Scientist: The target is Mini-ribonuclease 3 from Candidatus Borkfalkia.

Target sequence: MEEEKARRLNPVVLAFIGDAAYSLYIREKLVFASDYKTGTLQKLSSASVSAKGQAALLKNIEAKFTDTEREIFLRGRNAKKPTKSKNATVAEYNLSTGFEAVVGYLYLTGAYARLDDLLSEEQDEVRG

Starting minibinder sequence: SKATEKAIERTNKQYGAVSGFAAEALADGDKELFEILDRMSLRIGDIYQLLLEKRKREREAAQ

Predicted starting complex, target first:
Amino acid sequence: MEEEKARRLNPVVLAFIGDAAYSLYIREKLVFASDYKTGTLQKLSSASVSAKGQAALLKNIEAKFTDTEREIFLRGRNAKKPTKSKNATVAEYNLSTGFEAVVGYLYLTGAYARLDDLLSEEQDEVRG
Amino acid sequence: SKATEKAIERTNKQYGAVSGFAAEALADGDKELFEILDRMSLRIGDIYQLLLEKRKREREAAQ
């Protein structure tokens, strides 16, 4: 999809797509991981897909956003939020939606290498 | 395992949601968005099948 078209999409739509794309990315890693890594990836998958986990991820990658990605992130963060999490604050929910909007944008524009770069940084950080 | 069961359930729900959104994009005449979401839904379906196979292997190993 052309970048200008993707940027004009409703940020809630971008976040919806981003939620699915991020979950797909994590579950692909879970499925293809060796049995020796299954427990670690399952733990990462549960933590990483939650609003709380996504907000924590953002602390490490926010400085790496391009100007376009940051604009999209802010629009998603400021968008109306219909969902809740038992373990996440309103601020964490808002950050999570912003993160998902960026993921959705990158997925729609076919920027898979960029997406992998951003998400691989989080995995290195969490691997301990 | 409990983690595999949760992944199956969530993946199935996401398949339905993405497929529904793809149908809406098609009805709106956005063929480009439809094709992207349709490919995403097919990928989610592939992951779902692989997770079912993973669950089967886990159940057999537990016997």

Every structure and binding outcome discussed here is a computational prediction, not a measurement.

How does a candidate with the binder mutations A17Q and I47K fare?

Colleague: It ranks far worse than the starting design. Binder Ala17, in helix 1, originally rests against target Phe16, and Ile47, in helix 2, against target Glu28. The candidate has no reliable docked position, so its new contacts are unknown. Glutamine may crowd the phenylalanine, but either mutation could be responsible.

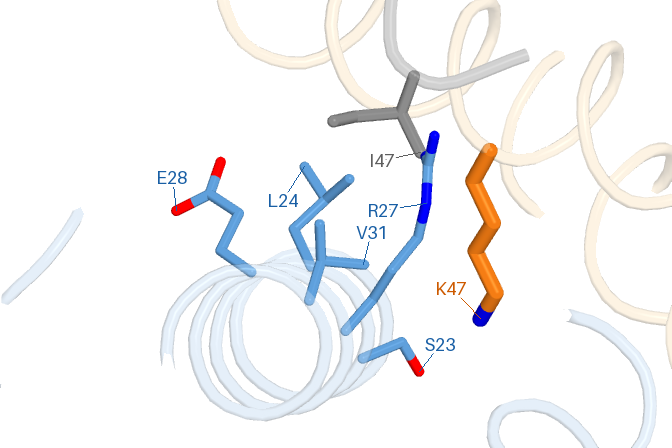
I47K near target Leu24, Arg27 and Glu28, with the old side chain gray, the new one orange and target residues blue. In every panel, a dashed line is a polar contact in that particular model; some don't hold up in repeat predictions, and the text doesn't count them.

Scientist: What about D30W with R43Y?

Colleague: That pair is predicted to be very harmful. Asp30, in the binder's loop, normally forms a salt bridge with target Lys5, while Arg43 in helix 2 forms one with target Glu28 and lies against Leu24. Neutral aromatic residues cannot replace those charge pairings, which may be why no convincing complex emerges.

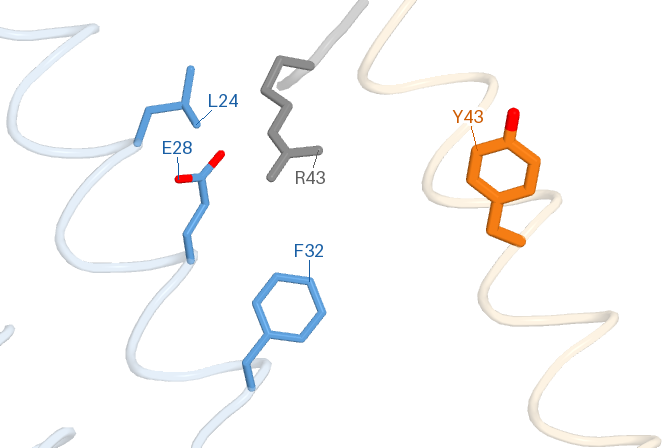
R43Y overlaid on the earlier pose, near target Leu24, Glu28 and Phe32.

Scientist: And R10H with M40I?

Colleague: These are expected to hurt badly, and the binder's placement becomes uncertain. Histidine should ease the repulsion between Arg10 in binder helix 1 and target Arg27. However, Met40 in helix 2 nestles against target Ala20, Ala21 and Tyr107, and isoleucine, which branches next to the backbone, may fit there poorly.

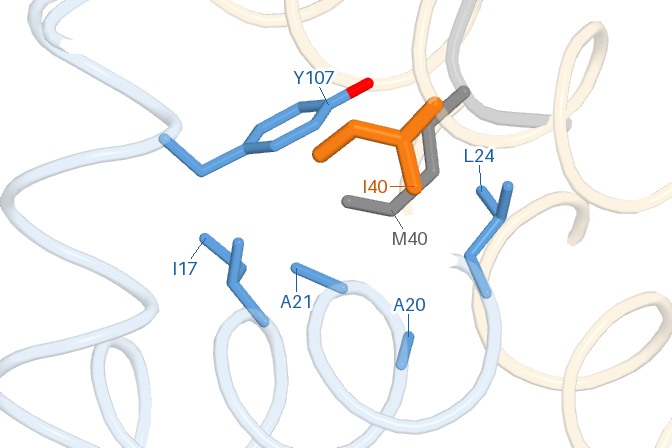
M40I overlaid on the earlier pose, near target Ala20, Ala21 and Tyr107.

Scientist: Suppose the binder carries A17I and E32R.

Colleague: It ranks far worse, with no dependable pose. Glu32 in binder helix 2 touches target Met1 and pairs with Lys5, so arginine would replace attraction with repulsion. Isoleucine also adds bulk where binder Ala17 meets target Phe16.

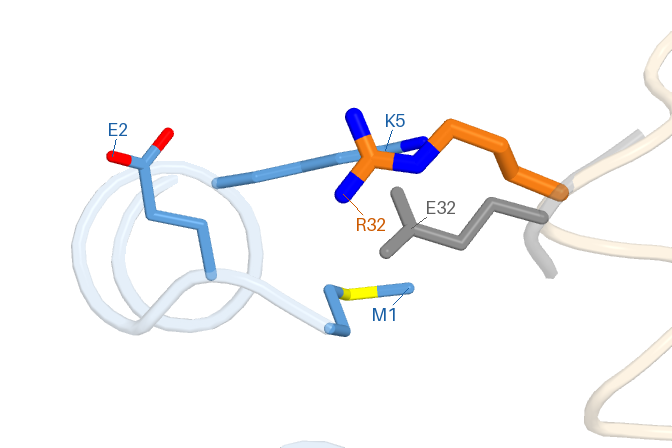
E32R overlaid on the earlier pose, near target Met1, Glu2 and Lys5.

Scientist: What happens with A7R and L33F?

Colleague: The prediction is that they hurt greatly. Ala7 in binder helix 1 only grazes target Arg27, and Leu33 in helix 2 contacts target Met1. Arginine could bring like charges together, and a rigid phenyl ring may be awkward at position 33. Without a trustworthy pose, both explanations are guesses.

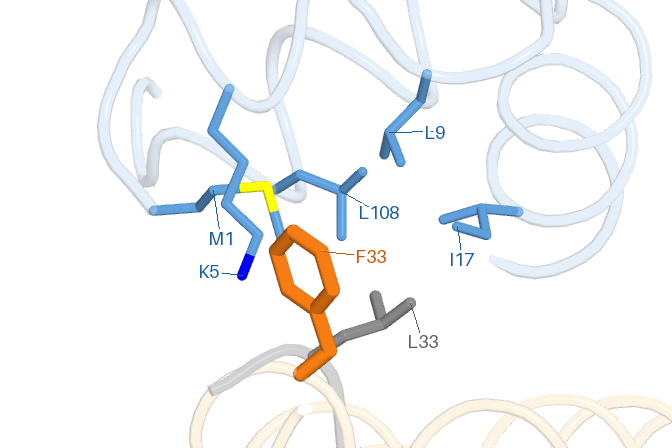
L33F overlaid on the earlier pose, near target Met1, Leu9 and Ile17.

Scientist: How about the neighbouring mutations R43I and I44L?

Colleague: Together they are predicted to be highly harmful, leaving no clear binding arrangement. Both original residues, in binder helix 2, lean on target Leu24. Isoleucine at 43 cannot form the salt bridge to target Glu28, and leucine at 44 changes the shape offered to Leu24.

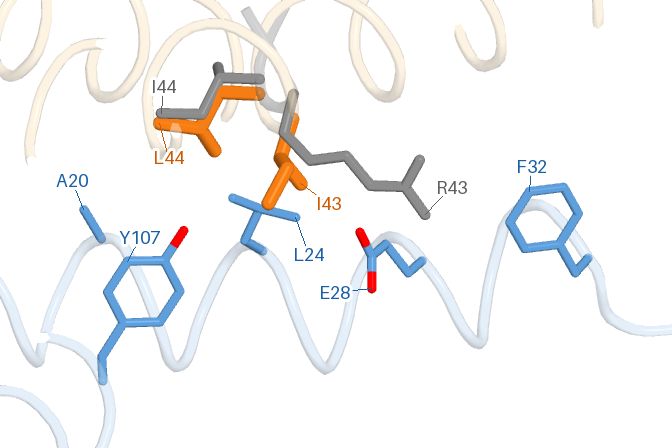
R43I and I44L overlaid on the earlier pose, near target Leu24, Glu28 and Tyr107.

Scientist: What do R10E and G45S do?

Colleague: This candidate ranks better and becomes the running best. Where binder Arg10 faces the like charge of target Arg27, Glu10 forms a salt bridge, the likeliest source of the gain. Position 45 in binder helix 2 has no lasting target contact as glycine or serine, though serine could contribute by steadying the helix.

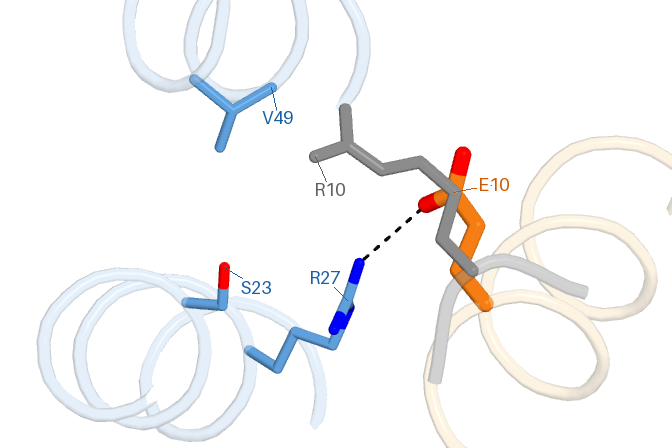
R10E near target Ser23, Arg27 and Val49.

Scientist: On that background, what about L33W and L51N?

Colleague: They rank far worse than the running best. Binder Trp33 reaches beyond target Met1 to Leu9, Val13, Ile17 and Leu108. Yet binder Phe21 loses target Val13, binder Leu37 loses target Ile17, and binder Arg43 loses a hydrogen bond to target Tyr107, so the large ring may be displacing its neighbours. Meanwhile, Leu51 in binder helix 2 sits against target Val31, which the polar asparagine scarcely reaches.

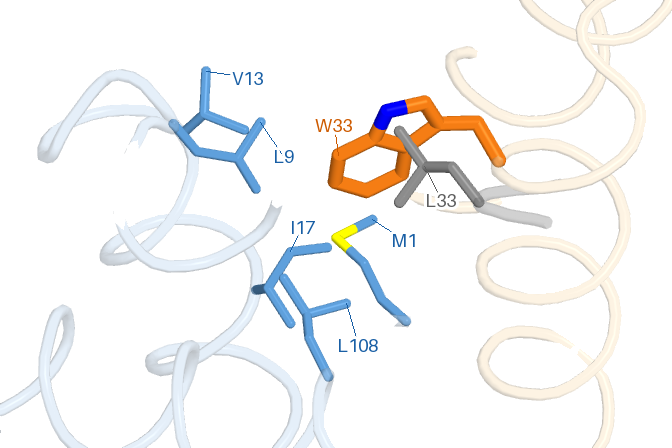
L33W near target Met1, Leu9, Val13, Ile17 and Leu108.

Scientist: And E5D with L33M?

Colleague: The pair is predicted to be helpful, and both mutations join the running best. Binder Met33 keeps leucine's contact with target Met1 and adds Leu9, Ile17 and Leu108. Its flexible, unbranched chain plausibly suits this hydrophobic patch better than a bulky ring. Position 5 in binder helix 1 makes no persistent target contact before or after, though an indirect effect remains possible.

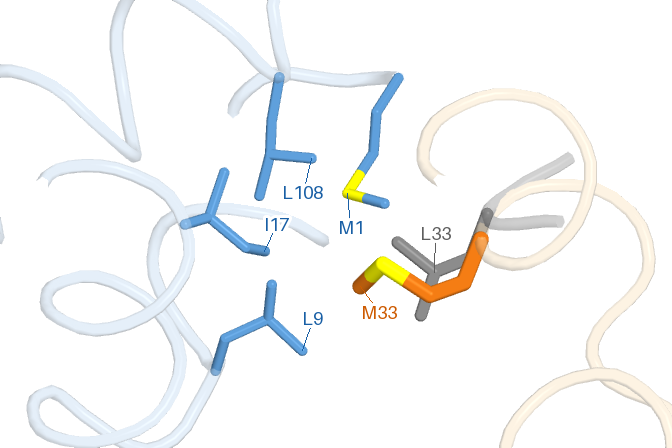
L33M near target Met1, Leu9, Ile17 and Leu108.

Scientist: Where do Q14I and K54R leave the design?

Colleague: It ranks far worse and has no credible docked pose. In the running best, Gln14 in binder helix 1 hydrogen bonds to target Asp19 and covers Ala20, and isoleucine cannot make that bond. Lys54 in binder helix 2 lies along target Leu30 and Val31 and hydrogen bonds to the backbone of Ala33. Arginine keeps the charge, but its broader tip may fit differently.

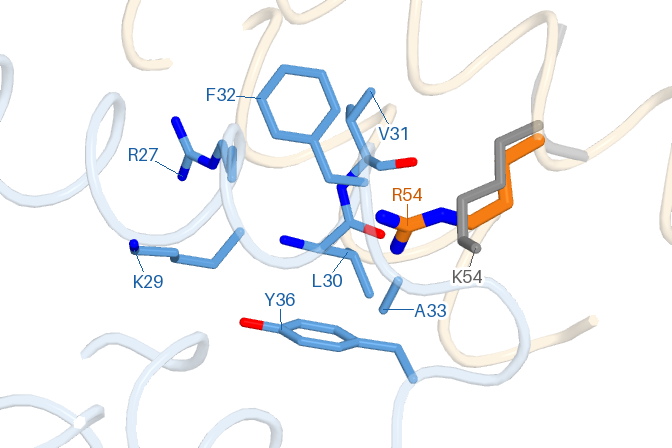
K54R overlaid on the earlier pose, near target Leu30, Val31 and Ala33.

Scientist: What is the prediction for A3I and M40L?

Colleague: They are expected to help, and this candidate becomes the running best. Ala3 in binder helix 1 only brushes target Leu30, whereas Ile3 settles against Leu30, Leu41 and Ser45. Binder Leu40 keeps target Tyr107 but gives up methionine's contacts with Ala20 and Ala21. Elsewhere, binder Glu10 gains a hydrogen bond to target Ser46, and binder Met33 loses target Met1. The added hydrophobic packing at position 3 may drive the gain, but neither mutation appears alone.

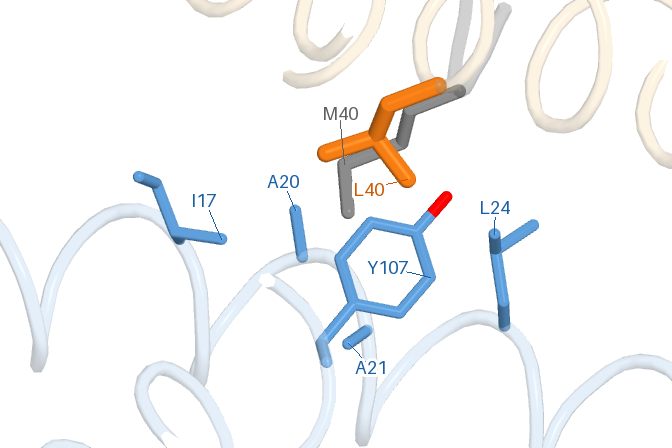
M40L near target Ala20, Ala21 and Tyr107.

Scientist: What if I3N and K54F come next?

Colleague: That candidate ranks worse. Binder Asn3 trades isoleucine's packing for contact with target Gln42, including a hydrogen bond to its backbone. Binder Phe54 moves to target Ser34, Tyr36 and Leu41, giving up lysine's contacts with Leu30 and Val31 and its backbone hydrogen bond, by now to Leu30. Binder Leu51 also loses target Leu30. Binder Gln14 gains a hydrogen bond to target Ser23, and binder Met33 picks up target Met1 and Leu108, but these apparently do not make up for uncovering Leu30.

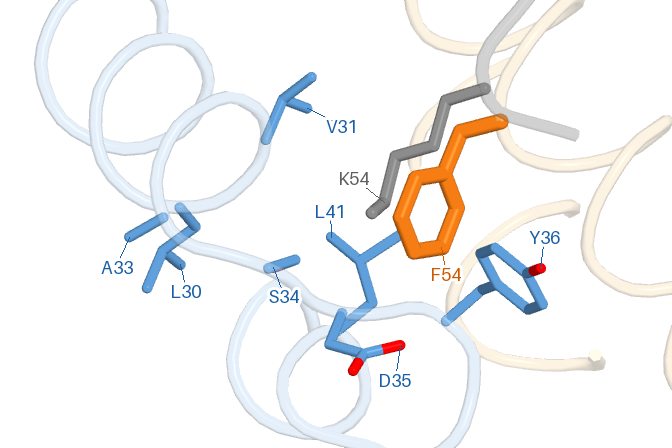
K54F near target Leu30, Val31, Ser34, Tyr36 and Leu41.

Scientist: How does T4L with A17G compare?

Colleague: It is predicted to be severely harmful, with no well-defined complex. Thr4 in binder helix 1 has no regular target contact, so contacts say little about that mutation. Glycine removes the methyl group that binder Ala17 sets against target Phe16 and may loosen the helix. Alanine could be just the size this spot needs, although every replacement comes with another mutation.

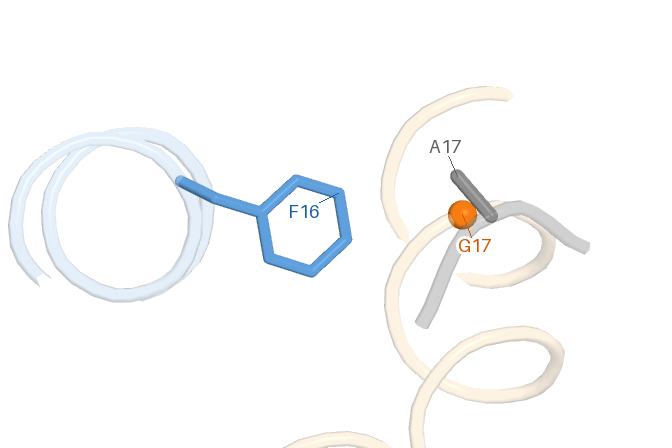
A17G overlaid on the earlier pose, near target Phe16.

Scientist: And T4L with Q14H?

Colleague: This too is expected to hurt badly, and the pose is unresolved. Histidine can form hydrogen bonds, but its ring may not match binder Gln14's reach to target Asp19 or its fit over Ala20. Since T4L appears in both candidates, it could also be the cause in each.

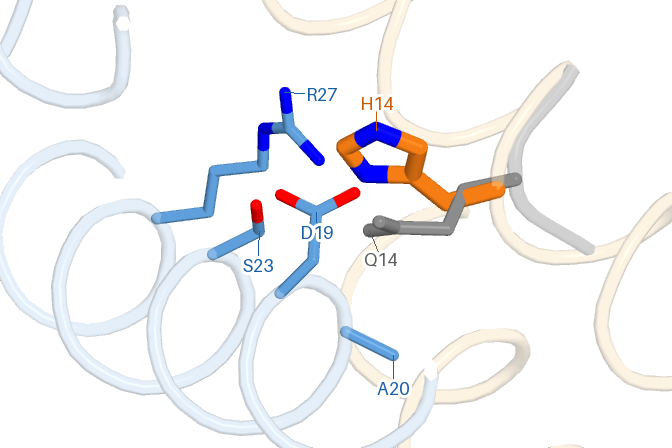
Q14H overlaid on the earlier pose, near target Asp19, Ala20 and Ser23.

Scientist: What about I3G and V18H?

Colleague: They rank far worse. Binder Gly3 loses isoleucine's hold on target Leu30, Leu41 and Ser45. In the same helix, His18 keeps valine's contact with target Phe16, hydrogen bonds to its backbone and reaches Ala20. Binder Gln14 gains a bond to target Ser23, but binder Glu10 loses its bond to target Ser46, and binder Leu51 leaves target Leu30. As with Asn3, new polar contacts seem a poor exchange for hydrophobic packing.

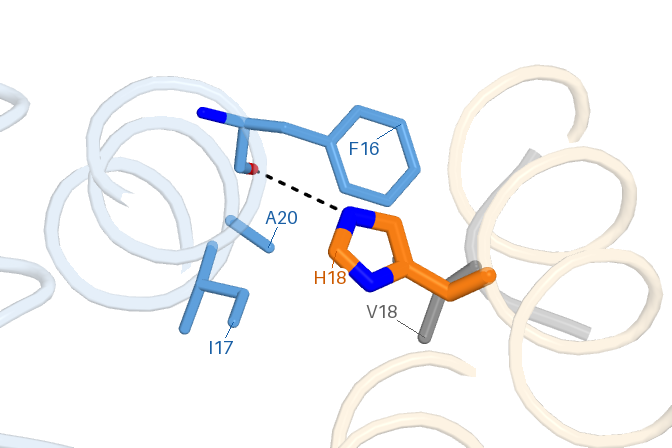
V18H near target Phe16, Ile17 and Ala20.

Scientist: How do M33Q and I44V fare?

Colleague: They are predicted to do great harm, and the binder finds no reliable position. Glutamine puts a polar amide where binder Met33 meets hydrophobic target Ile17. Valine shortens the side chain that binder Ile44 presses against target Leu24. Either could weaken the packing.

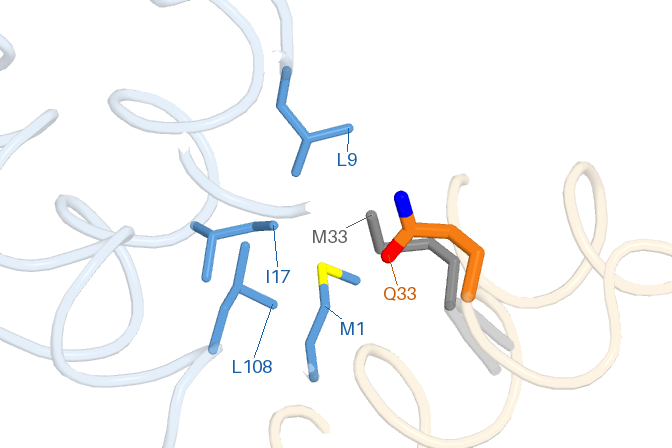
M33Q overlaid on the earlier pose, near target Met1, Leu9, Ile17 and Leu108.

Scientist: Which design comes out best overall?

Colleague: The one carrying A3I, E5D, R10E, L33M, M40L and G45S. It ranks far better than the start, and its interface is predicted with confidence.

Final sequence: SKITDKAIEETNKQYGAVSGFAAEALADGDKEMFEILDRLSLRISDIYQLLLEKRKREREAAQ

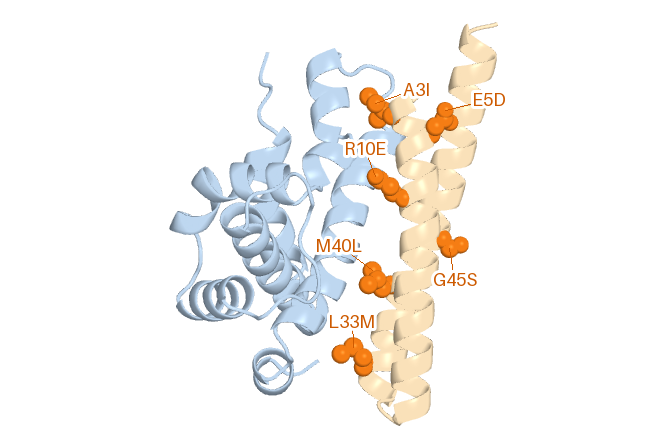
The final complex, with the target pale blue, the binder pale orange and side chains that differ from the start as orange spheres.

Scientist: So what does this target want from a binder?

Colleague: The predictions favor well-fitted hydrophobic side chains along both binder helices. In helix 1, Ile3 covers target Leu30 and Leu41, while small Ala17, Val18 and aromatic Phe21 gather around target Phe16. In helix 2, flexible Met33 and Leu37 meet target Ile17, Ile36 meets target Met1 and Leu108, and Leu40 meets target Tyr107. Binder Ile44 and Ile47 cover target Leu24, and binder Leu50 and Leu51 cover target Val31.

They also favor complementary polar groups: binder Glu10 opposite target Arg27, binder Asp30 and Glu32 beside target Lys5, and hydrogen bonds from binder Gln14, Arg43 and Lys54 to target Asp19, Tyr107 and the Leu30 backbone, respectively.

Because the mutations come in pairs, the cautions are tentative. The predictions disfavor positive charge facing target Arg27 or Lys5, aromatic or polar residues at binder position 33, and tiny or polar ones at 3. They also argue against reshaping binder positions 17 and 44, or replacing the hydrogen-bonding residues at 14, 43 and 54.